# Designing a minibinder against heat stress transcription factor A-1a

A tryptophan, with leucines and valines nearby and arginines along the same helix, is the most distinctive residue of this site on heat stress transcription factor A-1a from the Brassicaceae. The starting binder is a 64-residue protein with three helices. All structures and outcomes here are computed, and none has been confirmed by experiment.

Target sequence: MDGENNNHGATASIRNEVFEFLHKAYSMVNDPSTDSIISWGPNGNSFIVWNPLECCRNLLPRLLEINDFSIFQTYGFRKVESGRQFEFACIDFVRGQPQLLDKIVERYLKMLKDITAVDHFRNHTIPELRNLTVHRYNQDKNIENFQTGNNILNRVENLLSRWKMVVEPDGSNIFSLLHNFHLSSL

Starting binder: SDEEEDARAFFASLSPEQQAALLRALRAADRFFIELGDAGDDTDADDERLFRALRRVAERELDR

Predicted structure:
């Protein structure tokens, strides 16, 4: 099932915001007039920031209305470990293929939906199930069903807790960043 | 499989609202399963199999 919650308006607004950001970012990287500051890497599947100070002071505010590269990490860009200080890559951010940017948008929206669903299950559904498991035991006194149910709940809760602990390699908590921008709108 | 039978019994013990919430959470955690499978830990592999079995059971029962 697609879309369980009735927040289509907020999702559509977020989709447009991310879409416009990615296309502006693509145009900035692709523009030869800014190559001395920021340009494609040699394989066309990364970009290199040659002058981070000028980029953050002038290009990012003017072209993208941001002040640093943190929002890129939120949208799935990662630093490339190639020895270059400021090189970033994201799957589907590729020179000559701007149609692939839609895949980045949809992947981001799916991540927001997934985080919301997991948060709801952990914070609301699991407590409900624990209460009902006790209630059911009080009614039927079936100790084996009670113990089996609790064991499965504990394992599911532990797995979902570990899902949240899969954070960005730089130690940042992507869930916190998303709450500041888009999850608070949902 | 033994885990599918455990998953089926657990799922059947839930209310329809709980079944739907479980399926939403399991679908949302799909990325987590991929990373657990790469770890190779037997404990993680057992939990991953349970998670996948619960998802298969939930999808089968709620799509019908």

Each mutant is built from the current lead, the best design so far, and compared with it. Residues numbered up to 64 below are the binder's, and those above 100 are the target's.

## 1. A25Y and F51E

The mutant carrying A25Y and F51E is a poorer predicted binder and is set aside. In the starting design, Ala25 in helix 2 rests against the target's Phe121, and Phe51 in helix 3 against Val156 and Leu159. The mutant cannot be placed reliably, so its contacts are unknown. Tyrosine may be too bulky, or glutamate may bring charge to a nonpolar surface.

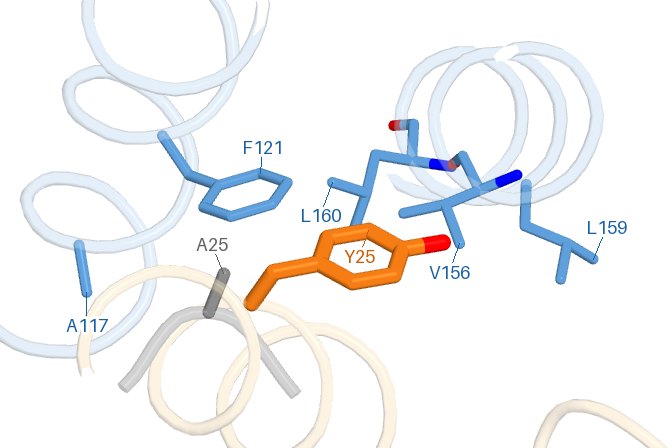
A25Y near the target's Phe121 and Leu160, with the mutant overlaid on the earlier pose, the old side chain gray, the new one orange and target residues blue. Throughout, dashed lines are the polar contacts of just the one model drawn; some don't hold up in repeat predictions, and the text doesn't count them.

## 2. F10N

F10N is predicted to weaken binding, and the starting design remains the lead. Phe10 in helix 1 covers the target's Gly149, Ile152 and Leu153. With asparagine, no dependable pose emerges. A small polar amide probably cannot replace the ring on this hydrophobic patch.

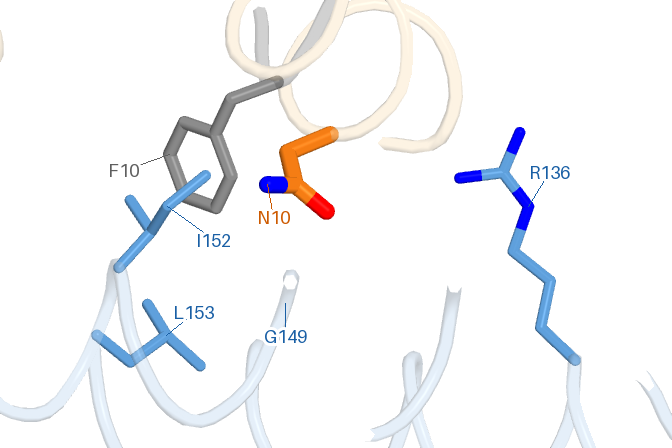
F10N beside the target's Gly149, Ile152 and Leu153.

## 3. D6M and A29Y

With D6M and A29Y, predicted binding is essentially unchanged, so neither is kept. Asp6 in helix 1 only grazes the target's Ile152, whereas methionine packs against it. In helix 2, Ala29 brushes Val118, Leu160 and Trp163, while tyrosine settles on Leu159 and Leu160. The contacts do not explain why this added packing brings no gain.

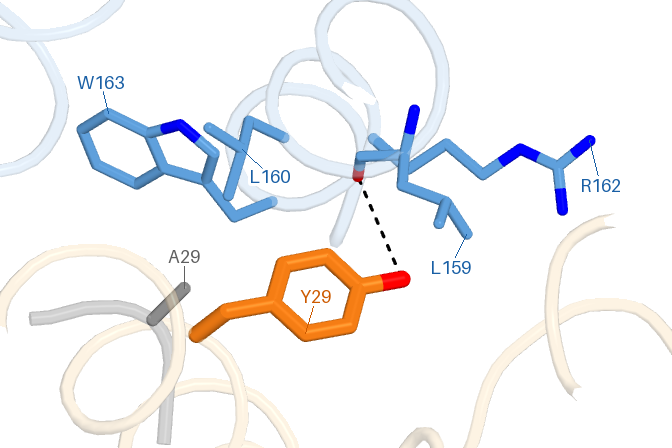
A29Y among the target's Leu159, Leu160, Arg162 and Trp163.

## 4. A25V and F51M

Together, A25V and F51M give a better predicted binder, which becomes the current lead. Valine keeps alanine's contact with the target's Phe121 and extends it to Ala117, Val118 and Leu160. Met51 holds Leu159 but gives up Val156. A compact branched residue plausibly fills the space at position 25, though the two replacements cannot be credited separately.

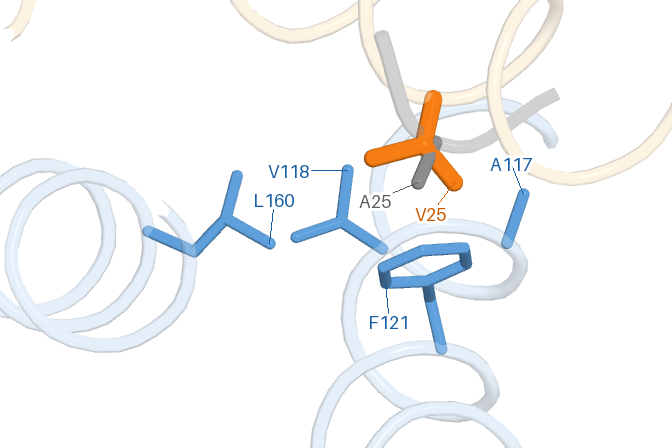
A25V with the target's Ala117, Val118, Phe121 and Leu160.

## 5. R24Y

R24Y is expected to enhance affinity and is carried forward. Arg24 in helix 2 packs only against the target's Ala117. Tyrosine also lies along Lys113 and Asp114, and forms a hydrogen bond to the latter. A ring with a polar tip seems well matched to this mixed surface, and removing a positive charge near Lys113 may help too.

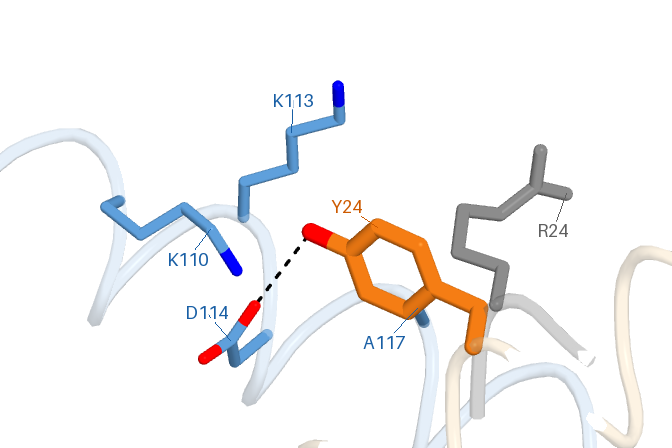
R24Y next to the target's Lys110, Lys113, Asp114 and Ala117.

## 6. D47M

D47M leaves predicted binding about the same and is not retained. Asp47 in helix 3 forms a salt bridge with the target's Arg155. Methionine trades it for packing against Asn158 and Leu159, and the backbone hydrogen bond from the binder's Asp46 to Arg155 disappears. The nonpolar gain may roughly offset the polar loss.

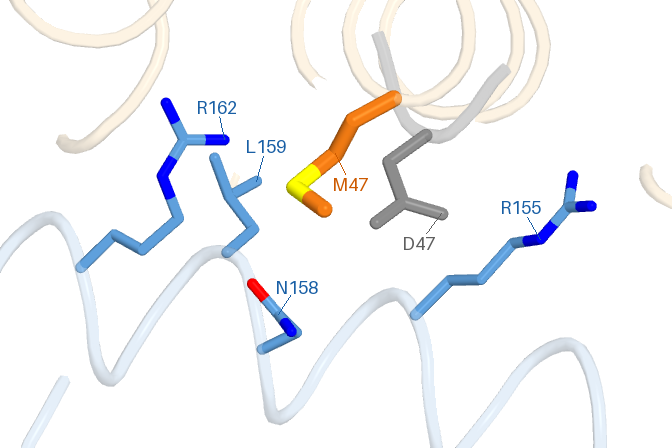
D47M near the target's Arg155, Asn158, Leu159 and Arg162.

## 7. A29I and E48R

Predicted binding is improved by A29I with E48R, and this mutant takes the lead. Ala29 rests on the target's Leu159 in the preceding lead, whereas isoleucine reaches Leu160 and Trp163. Position 48 in helix 3 goes from no lasting contact to a glancing one with Leu159. Hydrophobic packing by Ile29 is the likelier cause, although it is never tested alone.

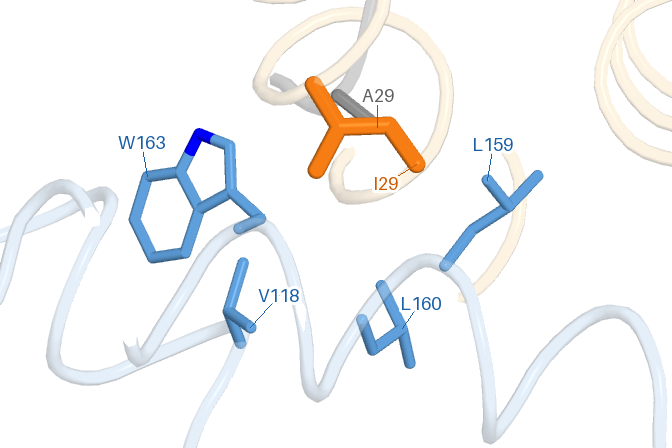
A29I with the target's Val118, Leu159, Leu160 and Trp163.

## 8. L14D and R31N

The combination of L14D and R31N is far less likely to bind, by the model, and is discarded. Leu14, in the loop after helix 1, sits against the target's Leu129, which aspartate scarcely reaches. Position 31 in helix 2 makes no stable contact in either form. The binder shifts, losing Glu3's salt bridge to Arg155, Ser13's backbone hydrogen bond to Arg136 and Tyr24's packing against Lys113. Replacing a hydrophobic anchor with a charge is the more plausible culprit.

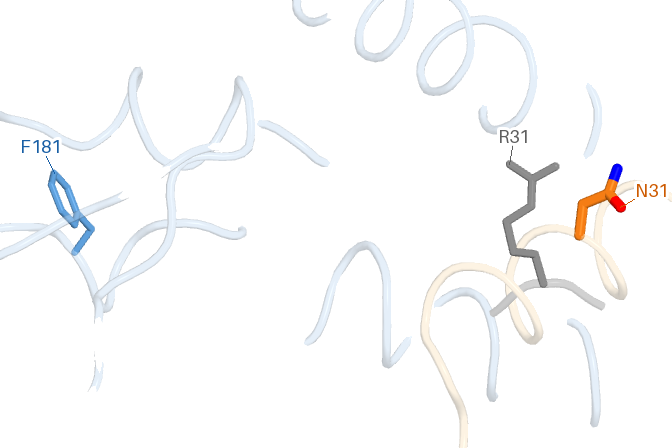
R31N shown with the target's Phe181.

## 9. A28V

A28V makes no clear difference to predicted binding, so alanine stays. Both residues, midway along helix 2, touch the target's Asp114, and valine adds Trp163. The binder's Phe32 also gains Leu177. The position appears to tolerate a slightly larger side chain without rewarding it.

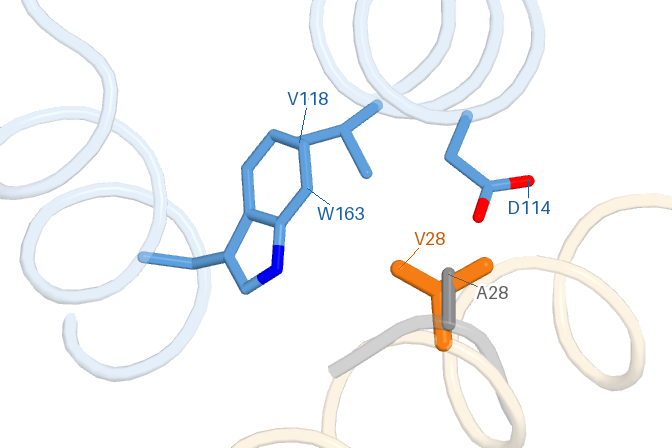
A28V beside the target's Asp114, Val118 and Trp163.

## 10. F10Q and D44E

F10Q paired with D44E is expected to reduce affinity, and the current lead stands. Gln10 leaves the target's Ile152 and Leu153, instead touching Gly149 and making a backbone hydrogen bond to Arg136, while Ser13 loses its own. In the loop before helix 3, Asp44 packs against Leu159 and forms a salt bridge with Arg162, but the longer glutamate only skims Arg162. Either loss could matter, and the first echoes F10N.

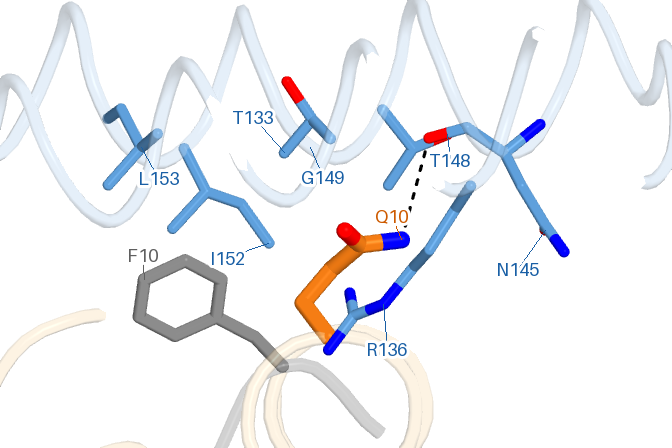
F10Q near the target's Arg136, Gly149, Ile152 and Leu153.

## 11. D6N and Y24W

Predicted binding is reduced by D6N with Y24W, and both are dropped. Residue 6 touches the target's Thr148 as either aspartate or asparagine. Trp24 keeps Lys113 and Ala117 but loses both the packing and the hydrogen bond with Asp114. This suggests that tyrosine's shape and hydroxyl matter, although the charge lost at position 6 could contribute.

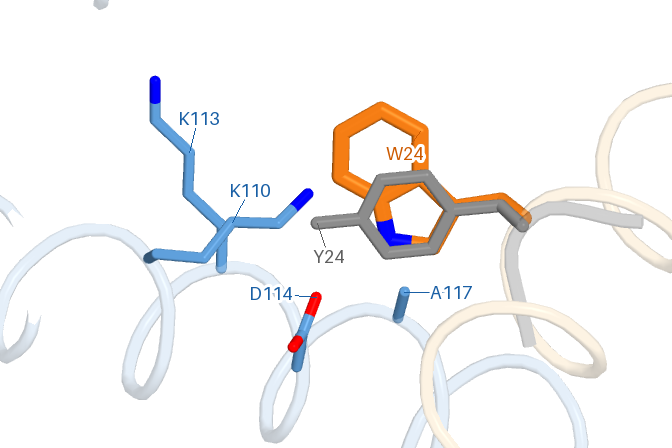
Y24W beside the target's Lys110, Lys113, Asp114 and Ala117.

## 12. D30N and R49E

D30N and R49E are jointly predicted to strengthen binding, and both enter the lead. Neither position, in helices 2 and 3 respectively, touches the target steadily before or after. The binder's Ile29 gains packing against Leu159, but direct contacts offer no explanation, and the effect may be indirect.

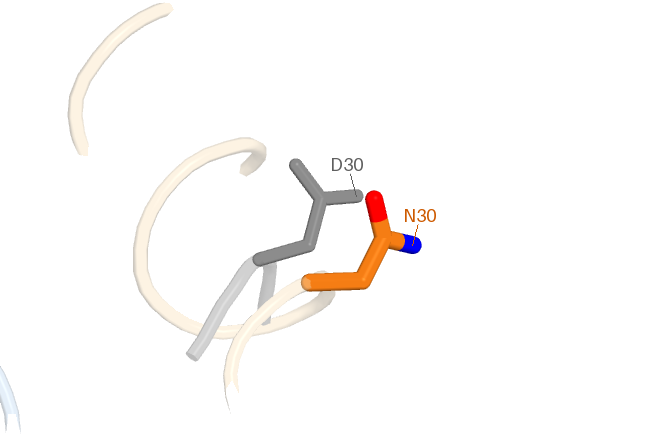
D30N, with no target residue near enough to be drawn.

## 13. A21D

The A21D mutant is a poorer predicted binder and goes no further. Residue 21 in helix 2 lies against the target's Phe121 in both forms. Elsewhere, Ile29 loses Leu159 and Met51 gains Val156. Pressing a carboxylate against an aromatic ring probably sheds water from the charge without supplying a partner for it.

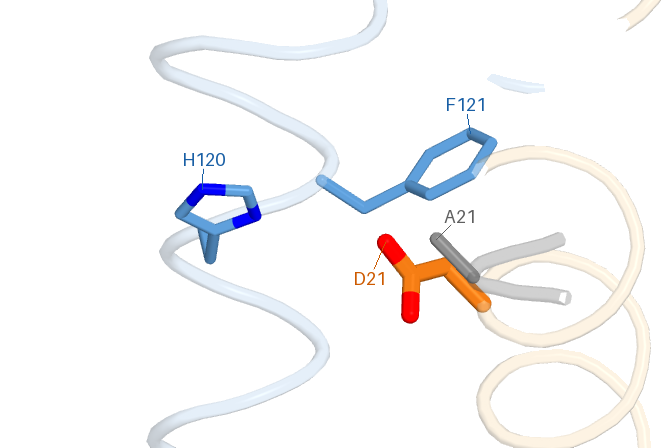
A21D next to the target's His120 and Phe121.

## 14. Q18H and A28V

With Q18H and A28V, the design is less likely to bind, by the model, so the lead is unchanged. His18 in helix 2 preserves glutamine's hydrogen bond to the target's Glu128 and adds Leu129, while Val28 adds Val118 and Trp163. However, Tyr24 no longer packs against Asp114, nor Asp44 against Leu159. Since A28V alone is neutral on an earlier lead, suspicion falls on histidine or on the combination.

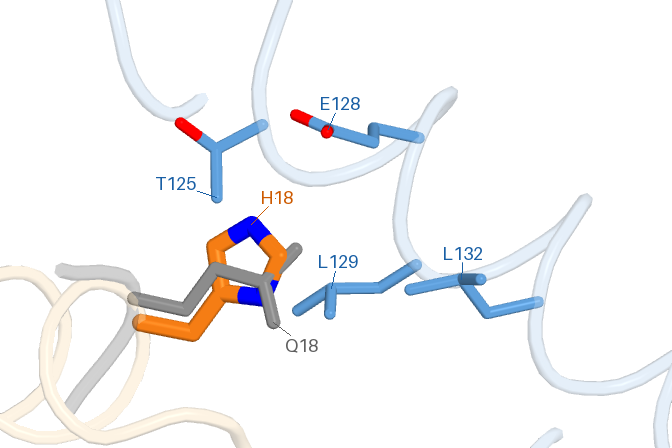
Q18H with the target's Thr125, Glu128, Leu129 and Leu132.

## 15. F32A and A53I

Predicted binding is about level after F32A and A53I, and neither is adopted. Phe32 in helix 2 covers the target's Trp163, Val166 and Leu178, whereas alanine only grazes Trp163, Val166 and Val167. Position 53 in helix 3 has no steady contact either way. The ring may be dispensable, or other changes, such as a new hydrogen bond from Tyr24 to Lys110, may compensate.

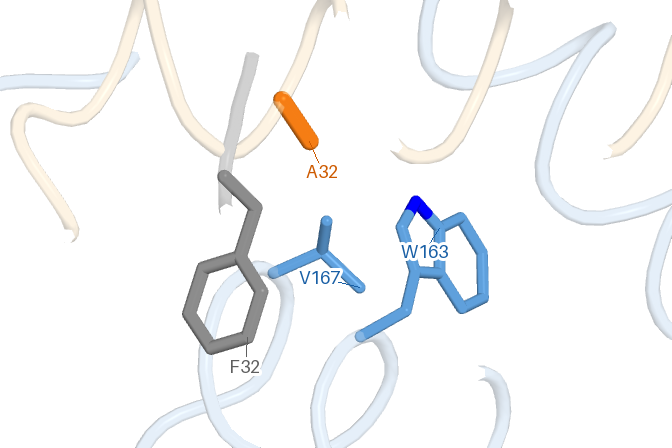
F32A near the target's Trp163 and Val167, with the old binder overlaid on the new pose.

## What the predictions favor

The best design is mutant 12, which carries R24Y, A25V, A29I, D30N, E48R, R49E and F51M. It is a far better predicted binder than the start, and its interface is modelled with confidence.

Final binder: SDEEEDARAFFASLSPEQQAALLYVLRAINRFFIELGDAGDDTDADDRELMRALRRVAERELDR

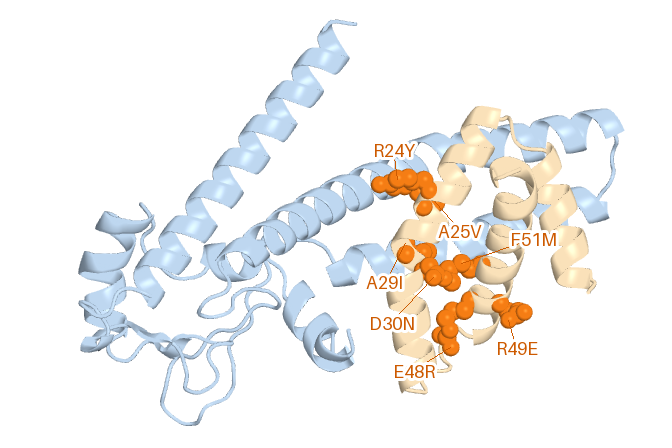
The final complex, with the target pale blue, the binder pale orange and side chains that differ from the start as orange spheres.

The predictions favor a hydrophobic face on helix 2, with alanine at 21 against the target's Phe121, valine at 25 between Val118, Phe121 and Leu160, and isoleucine at 29 against Leu159, Leu160 and Trp163. Tyrosine at 24 both packs and hydrogen-bonds to Asp114. Phe10 on Ile152 and Leu153, Leu14 on Leu129, and Met51 on Leu159 extend the nonpolar interface. At its polar margin, Gln18 meets Glu128, Asp44 pairs with Arg162, and Asp47 pairs with Arg155, although methionine is tolerated at 47.

The clearest things to avoid are a polar amide at 10 and a negative charge at 21. Evidence from paired replacements also argues against acids at 14 and 51, tyrosine at 25, tryptophan at 24, histidine at 18 and a longer acid at 44. Extra packing alone, as at 28, does not assure better predicted binding.